# Editing a minibinder against a fungal O-methyltransferase domain

Our target is an O-methyltransferase domain-containing protein from Agaricomycetes fungi, possibly just one domain of it. The site combines a helix, several strands and the chain's first residue.

The target sequence: MGAKRVLEVGTLGGYSTIHLTQGLPEDGEMITLEISEAHAKVARENLAKAGIRNARVLVGNANESLRGLSTEEPFDLIFIDADKKSSPSYFLEAKRLVRKHGVIIMDNVVRKGWVADGGFACRPNPSRVIYPDDSSIEGVRTMLRMLKEDKEVEATTIATADKKGYDDFLYAIKL

The starting binder, 66 residues long: SRRRLRRFAERLLDVIRFILRILFGWDDVTIHVEYDEDERRLRVDVEDDRGRRPTFYVDTRFLDRN

In silico complex, binder last:
């Protein structure tokens, strides 16, 4: 694929950021967005410890940071792993920022009823309904409805072989 | 359309190789792709250099709308 510019929405301590950046060529660039100053500080320290010089952590509200990014140097690949209620806005901004034929991946597209710990108690019985986080579910549903009619992208889900269907990625390519 | 499916699969393979390399360190992988017409999905089998063989399923029903 030869990706050189990568955007990550949701830094989460910098672990995935480090791995993504280590996979880039030396002239590649990573930008990662984090809302928490404290988490950004930790992520920058971890990047420095790993010897990474081609990654930047931008602190702030992700929607505001995304709107501030220029389309003059589009991204080859955008990873989104942040709050699901904002999935529609994150996807729209990613579509603006990604290059033609570039890729958008959204991690943790959780299907209703497929998580069974910490208060999510019912699955795999398909006749049962559990109450997920409503705003997260509505965010993902809204985004999927948008994608169904969007002629500028080709999008689908990628599921693991586990057949339980609880760990899906959204994969989209800009036409 | 078979042309759209082939183009999609080729692009998907590039992304899968990239993700496997950067997230899991799998540089020397063999990828086999098979289209299941009955389920309307791609089956992607990956064998890494350690003999691990993960399988992914990719829904292709979005192609029915175009």
């Amino acid at each position: 694929m030869g990706a050189k510019r990568v955007l990550e929405v949701g830094t989460l301590g910098g672990y995935s950021t480090i791995h993504l950046t280590q996979g880039l060529p030396e002239d590649g660039e990573m930008i990662t967005l984090e809302i928490s100053e404290a988490h950004a500080k930790v992520a920058r320290e971890n990047l420095a410890k790993a010897g990474i010089r081609n990654a930047r952590v931008l602190v702030g509200n992700a929607n505001e940071s995304l709107r501030g990014l220029s389309t003059e140097e589009p991204f080859d690949l955008i990873f989104i792993d942040a709050d699901k209620k904002s999935s529609p806005s994150y996807f729209l901004e990613a579509k603006r920022l990604v290059r033609k034929h570039g890729v958008i991946i959204m991690d943790n597209v959780v299907r209703k009823g497929w998580v069974a710990d910490g208060g999510f108690a019912c699955r795999p019985n398909p006749s049962r309904v559990i109450y997920p986080d409503d705003s997260s579910i509505e965010g993902v549903r809204t985004m999927l409805r948008m994608l169904k009619e969007d002629k500028e992208v080709e999008a689908t889900t990628i599921a693991t072989a586990d057949k339980k269907g609880y760990d899906d990625f959204l994969y989209a390519i800009k036409l | 359309s078979r042309r759209r499916l082939r183009r999609f699969a080729e692009r998907l393979l590039d992304v899968i190789r990239f993700i496997l390399r950067i997230l899991f360190g799998w540089d020397d992988v063999t990828i086999h792709v098979e289209y299941d017409e009955d389920e309307r999905r791609l089956r992607v089998d990956v064998e890494d250099d350690r003999g691990r063989r993960p399988t992914f399923y990719v829904d292709t029903r979005f192609l029915d709308r175009n």

All the structures and binding effects here come from computation, not experiment. We begin without a reliable pose. Every edit is to the binder, and each mutant is made from and compared with the incumbent, the best design so far.

## I22V and P54R

I22V with P54R gives a large predicted gain and becomes the incumbent. A pose emerges: on the binder's helix, Val22 rests against target Ser16 and Leu20. On its third strand, Arg54 hydrogen-bonds to target Thr160 and forms a salt bridge with Asp162. Removing proline may also favor strand pairing, but we cannot divide the credit.

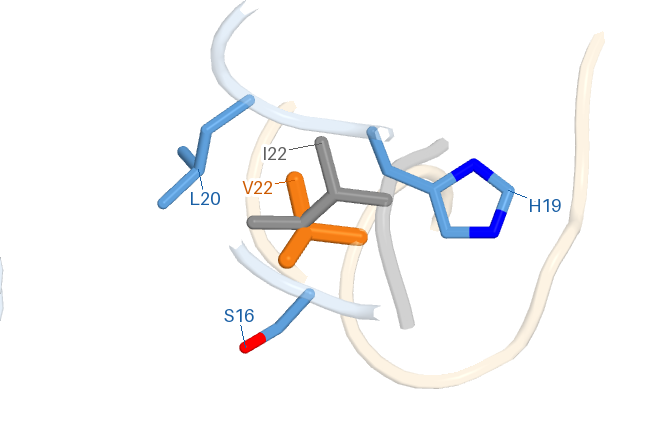
I22V near Ser16, His19 and Leu20, with the old binder overlaid on the new pose: old side chain gray, new orange, target residues blue. Dashes in these pictures mark polar contacts in a single prediction; the description keeps to bonds found in a majority of the models.

## D14N, R21I, F24Y and R54M

With D14N, R21I, F24Y and R54M, the mutant is less likely to bind, by the model. Binder Tyr24 gains a hydrogen bond to target Asp167, while Asn14 and Ile21 hardly reach the target. Uncharged Met54 forfeits the salt bridge and the Thr160 bond, a plausible cause.

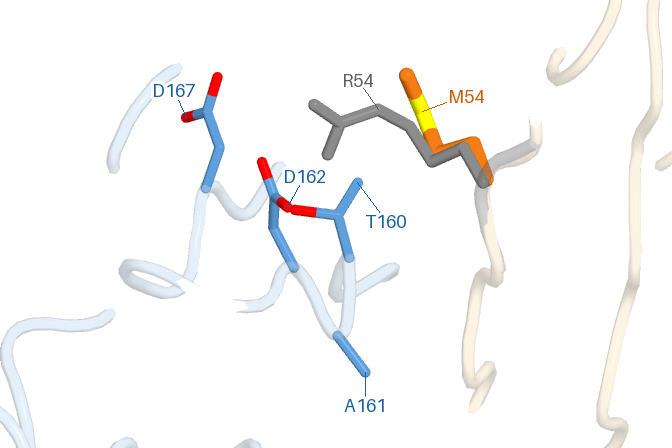
R54M beside target Thr160, Ala161 and Asp162.

## R21Q and F56M

R21Q plus F56M brings a predicted loss. Binder position 21 had little contact to lose. Phe56, on the third strand, lay across target Ile158 and Thr160; flexible methionine keeps only Ile158, suggesting that the ring covers this surface better.

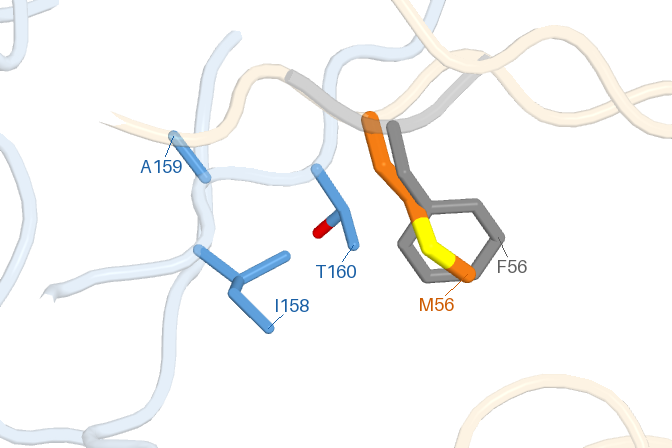
F56M beside target Ile158, Ala159 and Thr160.

## L12T and Y57W

For L12T and Y57W the predicted effect is positive, and both carry forward. Binder Thr12 keeps leucine's packing against target Tyr171 and adds hydrogen bonding. Trp57 retains the backbone bond to target Ala159, and its larger ring system reaches Thr160 and Ala161. Either could help.

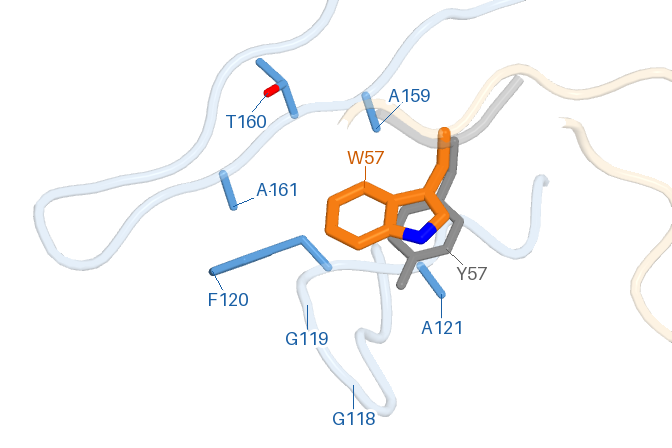
Y57W among target Phe120, Ala121 and Ala159 to Ala161.

## F24Y, E39R, R41V and V58A

F24Y, E39R, R41V and V58A yield a predicted gain and a new incumbent. The binder's Tyr24 hydroxyl bonds to target Asp167, which phenylalanine only grazed. Position 39 stays out of contact, Val41 gives up target Ala121, and Ala58 withdraws from Ile158. Tyr24 looks helpful, although it also appeared in an earlier losing mutant.

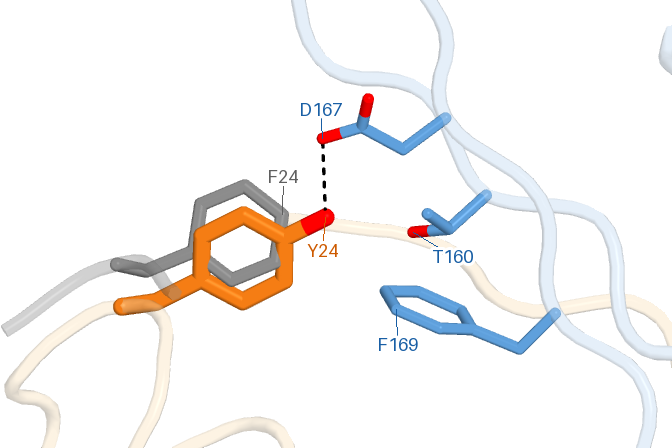
F24Y near target Thr160, Asp167 and Phe169.

## R11K and F18M

R11K with F18M has a negative predicted effect. In the binder's helix, Lys11 stays on target Ile173 but loses arginine's salt bridge to Glu154. Met18 holds target Leu77 and Ile105 but releases Met1 and Leu20, covering less of this hydrophobic patch.

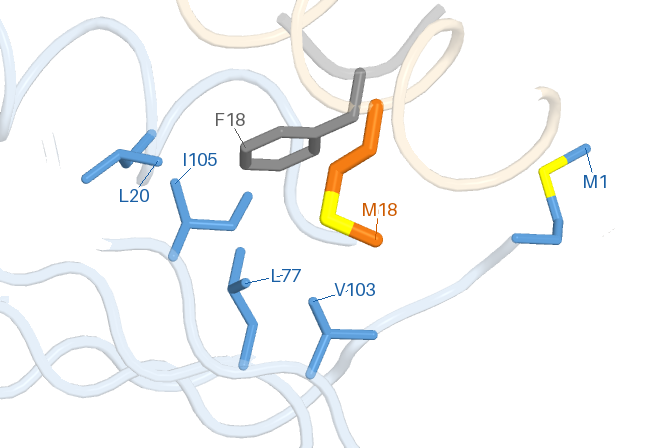
F18M among target Met1, Leu20, Leu77 and Ile105.

## R54S and F56S

R54S and F56S leave the binder less likely to bind, by the model. Both serines find hydrogen bonds, to the target's Ala161 backbone and Thr160 respectively. These apparently cannot replace the Asp162 salt bridge and the ring's packing on Ile158.

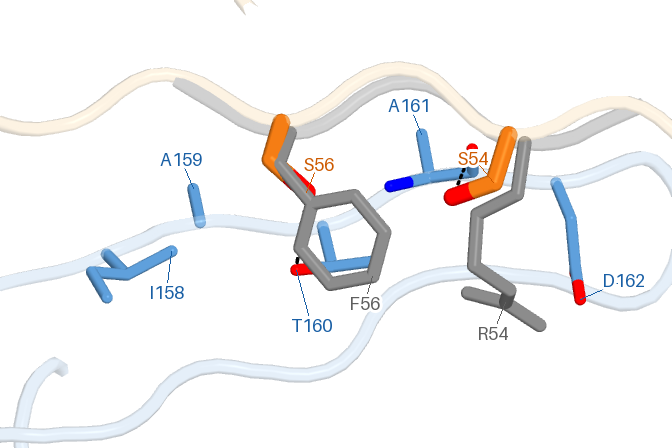
R54S and F56S along target Ile158 to Asp162.

## F8Y, R11K, F18M and L23Y

Combining F8Y, R11K, F18M and L23Y produces a predicted loss. Binder Lys11 and Met18 shed the same contacts as before. Tyr8 leaves target Thr156, and Tyr23 trades target Phe79 for Asp107. Since the repeated pair already loses, we cannot judge the tyrosines separately.

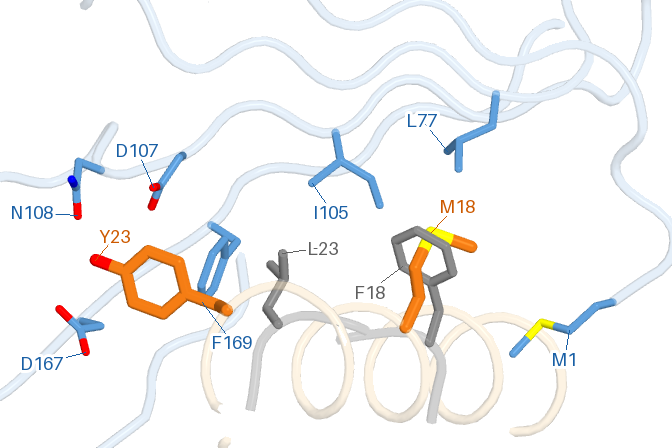
F18M and L23Y near target Leu77, Ile105, Asp107 and Phe169.

## F56T and A58Y

F56T with A58Y causes a large predicted loss. No reliable pose remains to inspect. Perhaps removing the binder's ring from target Ile158 and Thr160, while adding bulk where Ala58 skimmed Thr157 and Ile158, disrupts the strand's fit.

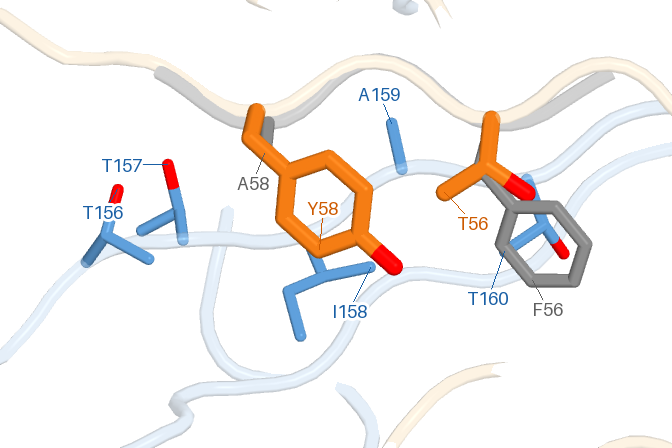
F56T and A58Y beside target Thr156 to Thr160.

## D14N and R53K

D14N and R53K leave predicted binding about the same, so the incumbent stays. Before and after, binder position 14 merely brushes target Met1, and position 53 brushes Asp162. Such peripheral positions seem to tolerate conservative changes.

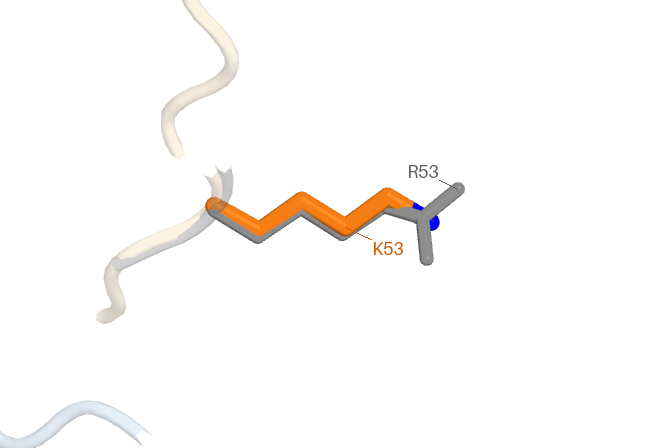
R53K, with no target residue close enough to draw.

## F56G and D59N

Given F56G and D59N, the mutant is far less likely to bind, by the model. Binder Asn59 keeps the backbone bonds to target Thr156 and Thr157 and adds a bond to Gly119. Suspicion falls on Gly56, which has no side chain to cover target Ile158 and may loosen the strand.

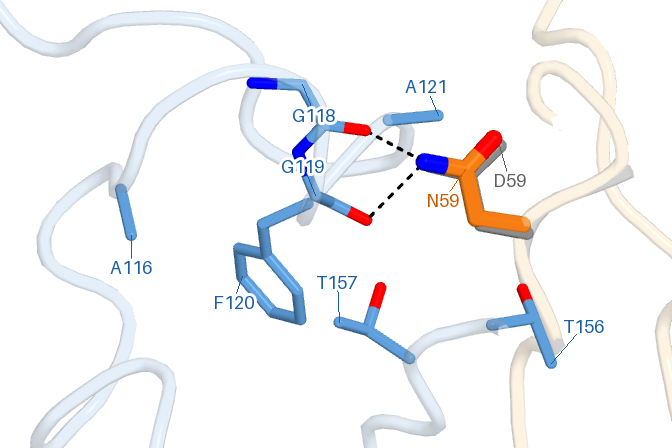
D59N near target Gly119, Thr156 and Thr157.

## T12I, Y24F, W57Y and A58V

The predicted effect of T12I, Y24F, W57Y and A58V is negative. Binder Ile12 and Phe24 lack the hydroxyls that bonded to target Tyr171 and Asp167, and Tyr57 loses tryptophan's packing along Ala159 to Ala161. Ile12 and Val58 both gain contact with target Ile158, apparently without compensating.

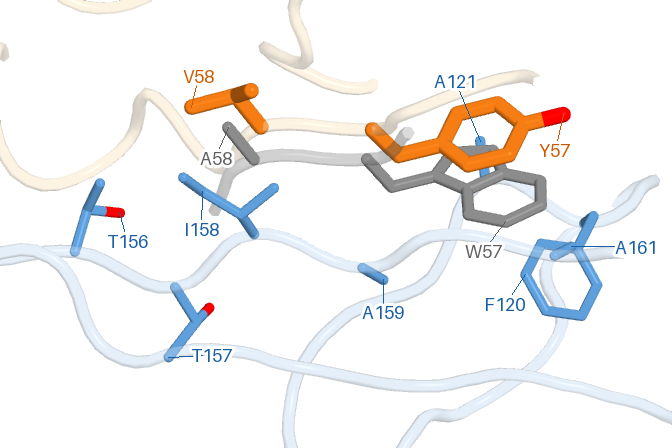
W57Y and A58V near target Ala121, Ile158, Ala159 and Ala161.

## R11V and F18L

R11V with F18L makes little predicted difference, and neither is kept. Binder Val11 loses the Glu154 salt bridge but packs against target Tyr171 and Ile173, so that bridge seems replaceable. Leu18 loses target Ile105 yet, unlike methionine, keeps Met1 and Leu20.

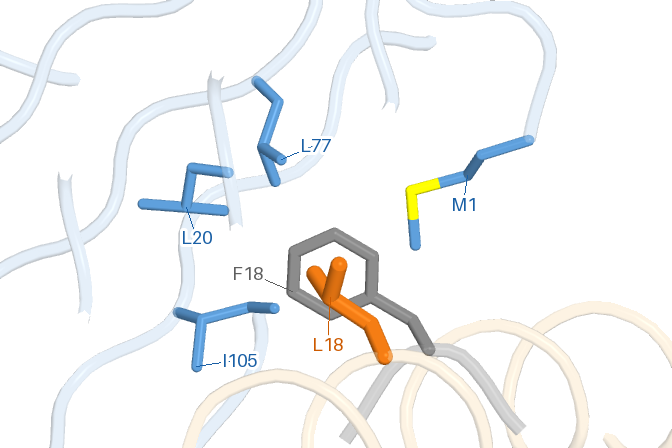
F18L among target Met1, Leu20, Leu77 and Ile105.

## V22L and F56Y

From V22L and F56Y comes a predicted loss. Binder Leu22 gives up target His19, while Tyr56 keeps phenylalanine's contacts and adds target Phe169. Nearby, binder Leu23 loses Phe169 and Tyr24 loses Asp167, hinting that the extra bulk displaces neighbors.

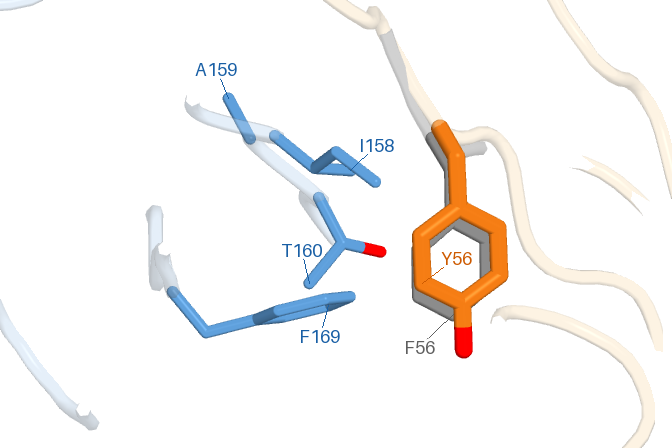
F56Y beside target Ile158, Thr160 and Phe169.

## T12Y, F18V, V22W and R61N

T12Y, F18V, V22W and R61N together give a large predicted loss. Binder Tyr12 abandons target Tyr171, Val18 retains only Leu77, and Asn61 makes no lasting contact. Trp22 finds new partners, including target Glu8 and Phe79, but binder Leu23 loses Phe79 and Asp59 loses its backbone bond to Thr157. The helix probably sits less well.

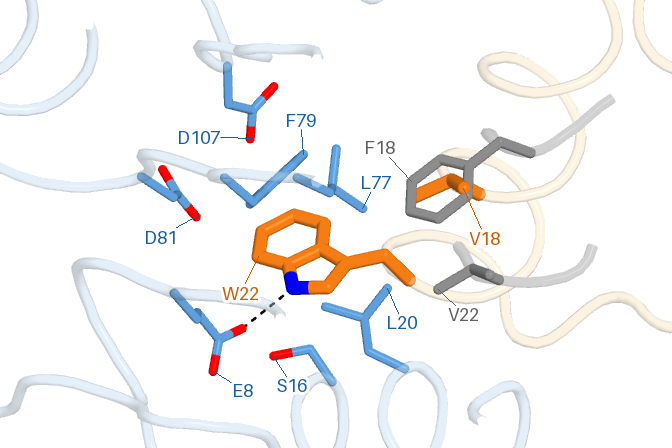
V22W and F18V near target Glu8, Ser16, Leu77 and Phe79.

## R61S and F62P

With R61S and F62P, the mutant is more likely to bind, by the model, and becomes the incumbent. In this binder loop, Ser61 drops arginine's faint contacts, and Pro62 rests on target Thr156 where phenylalanine covered Glu154 and Ala155. Proline might stiffen the loop; the contacts alone don't explain the gain.

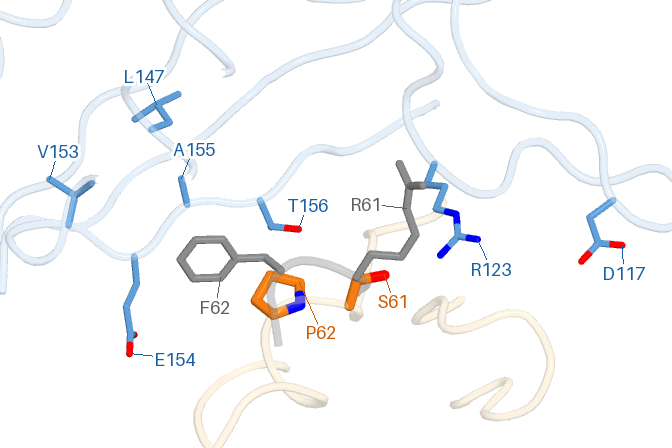
F62P and R61S near target Glu154, Ala155 and Thr156.

## L23M and F56N

L23M paired with F56N has a strongly negative predicted effect. The model can no longer place the binder reliably. Its Leu23 had packed against target Phe79 and Phe169, and its Phe56 against Ile158 and Thr160, a surface that small, polar asparagine probably covers poorly.

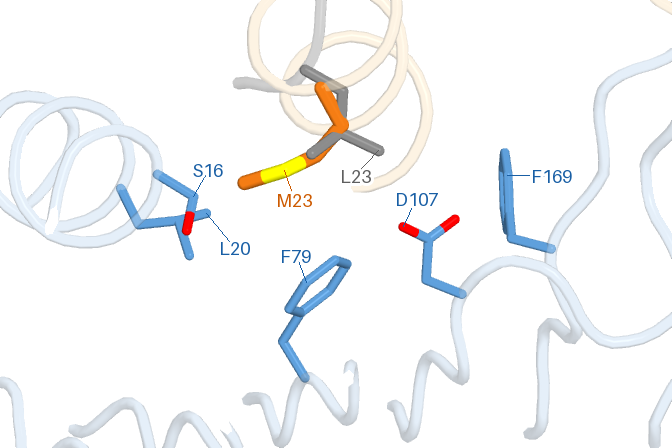
L23M near target Leu20, Phe79 and Phe169.

## L23M and V41T

L23M paired with V41T shows essentially no predicted change, and the incumbent stands. Binder Met23 preserves leucine's contacts with target Phe79 and Phe169, while position 41 remains marginal. That points to F56N as the main cause of the preceding collapse.

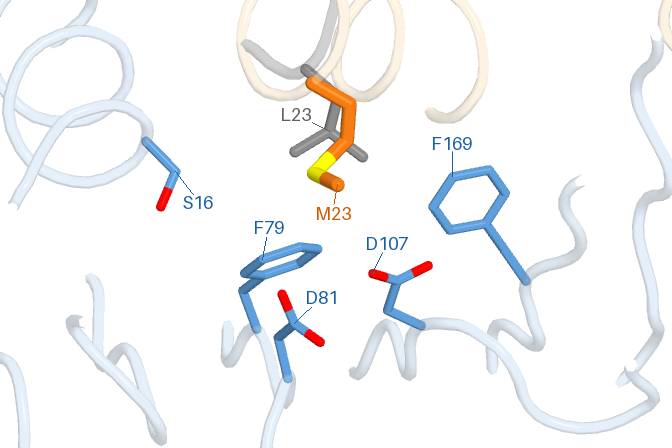
L23M near target Ser16, Phe79 and Phe169.

## What this target wants

The best design carries I22V, P54R, L12T, Y57W, F24Y, E39R, R41V, V58A, R61S and F62P. It has a confidently modelled interface and is far more likely to bind than the start, by the model.

Its sequence: SRRRLRRFAERTLDVIRFILRVLYGWDDVTIHVEYDEDRRVLRVDVEDDRGRRRTFWADTSPLDRN

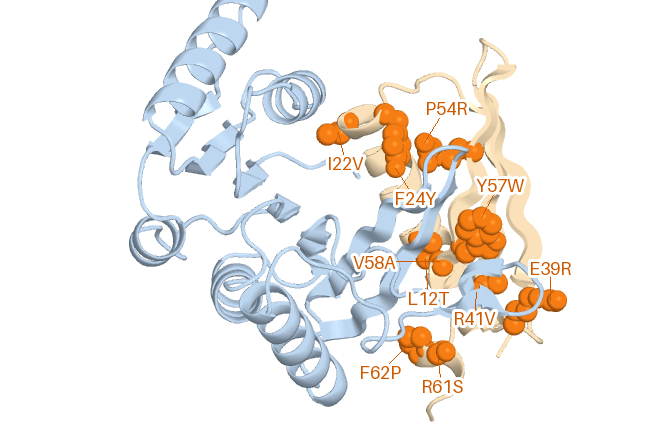
The whole final complex, with the target pale blue, the binder pale orange and side chains that differ from the start as orange spheres.

The predictions favor a helix and a strand working together. On the binder's helix, they favor phenylalanine or leucine at 18, compact valine at 22, and leucine or methionine at 23, against a hydrophobic patch that includes target Leu20, Leu77, Phe79 and Phe169. Binder Val15 and Ile19 extend that packing, though neither was varied. Hydroxyls at binder positions 12 and 24 suit target Tyr171 and Asp167.

The binder's strand makes backbone bonds along target Thr156 to Thr160. Here the predictions favor Arg54 facing target Asp162, Phe56 covering Ile158 and Thr160, and Trp57 over Ala159 to Ala161, followed by small Ala58 and a loop with Ser61 and Pro62.

Because edits always came in groups, these preferences are inferences. The predictions argue against uncharged residues at binder position 54, extra bulk at 22, and methionine or valine at 18. Above all, they favor keeping Phe56: every mutant that replaces it fares worse.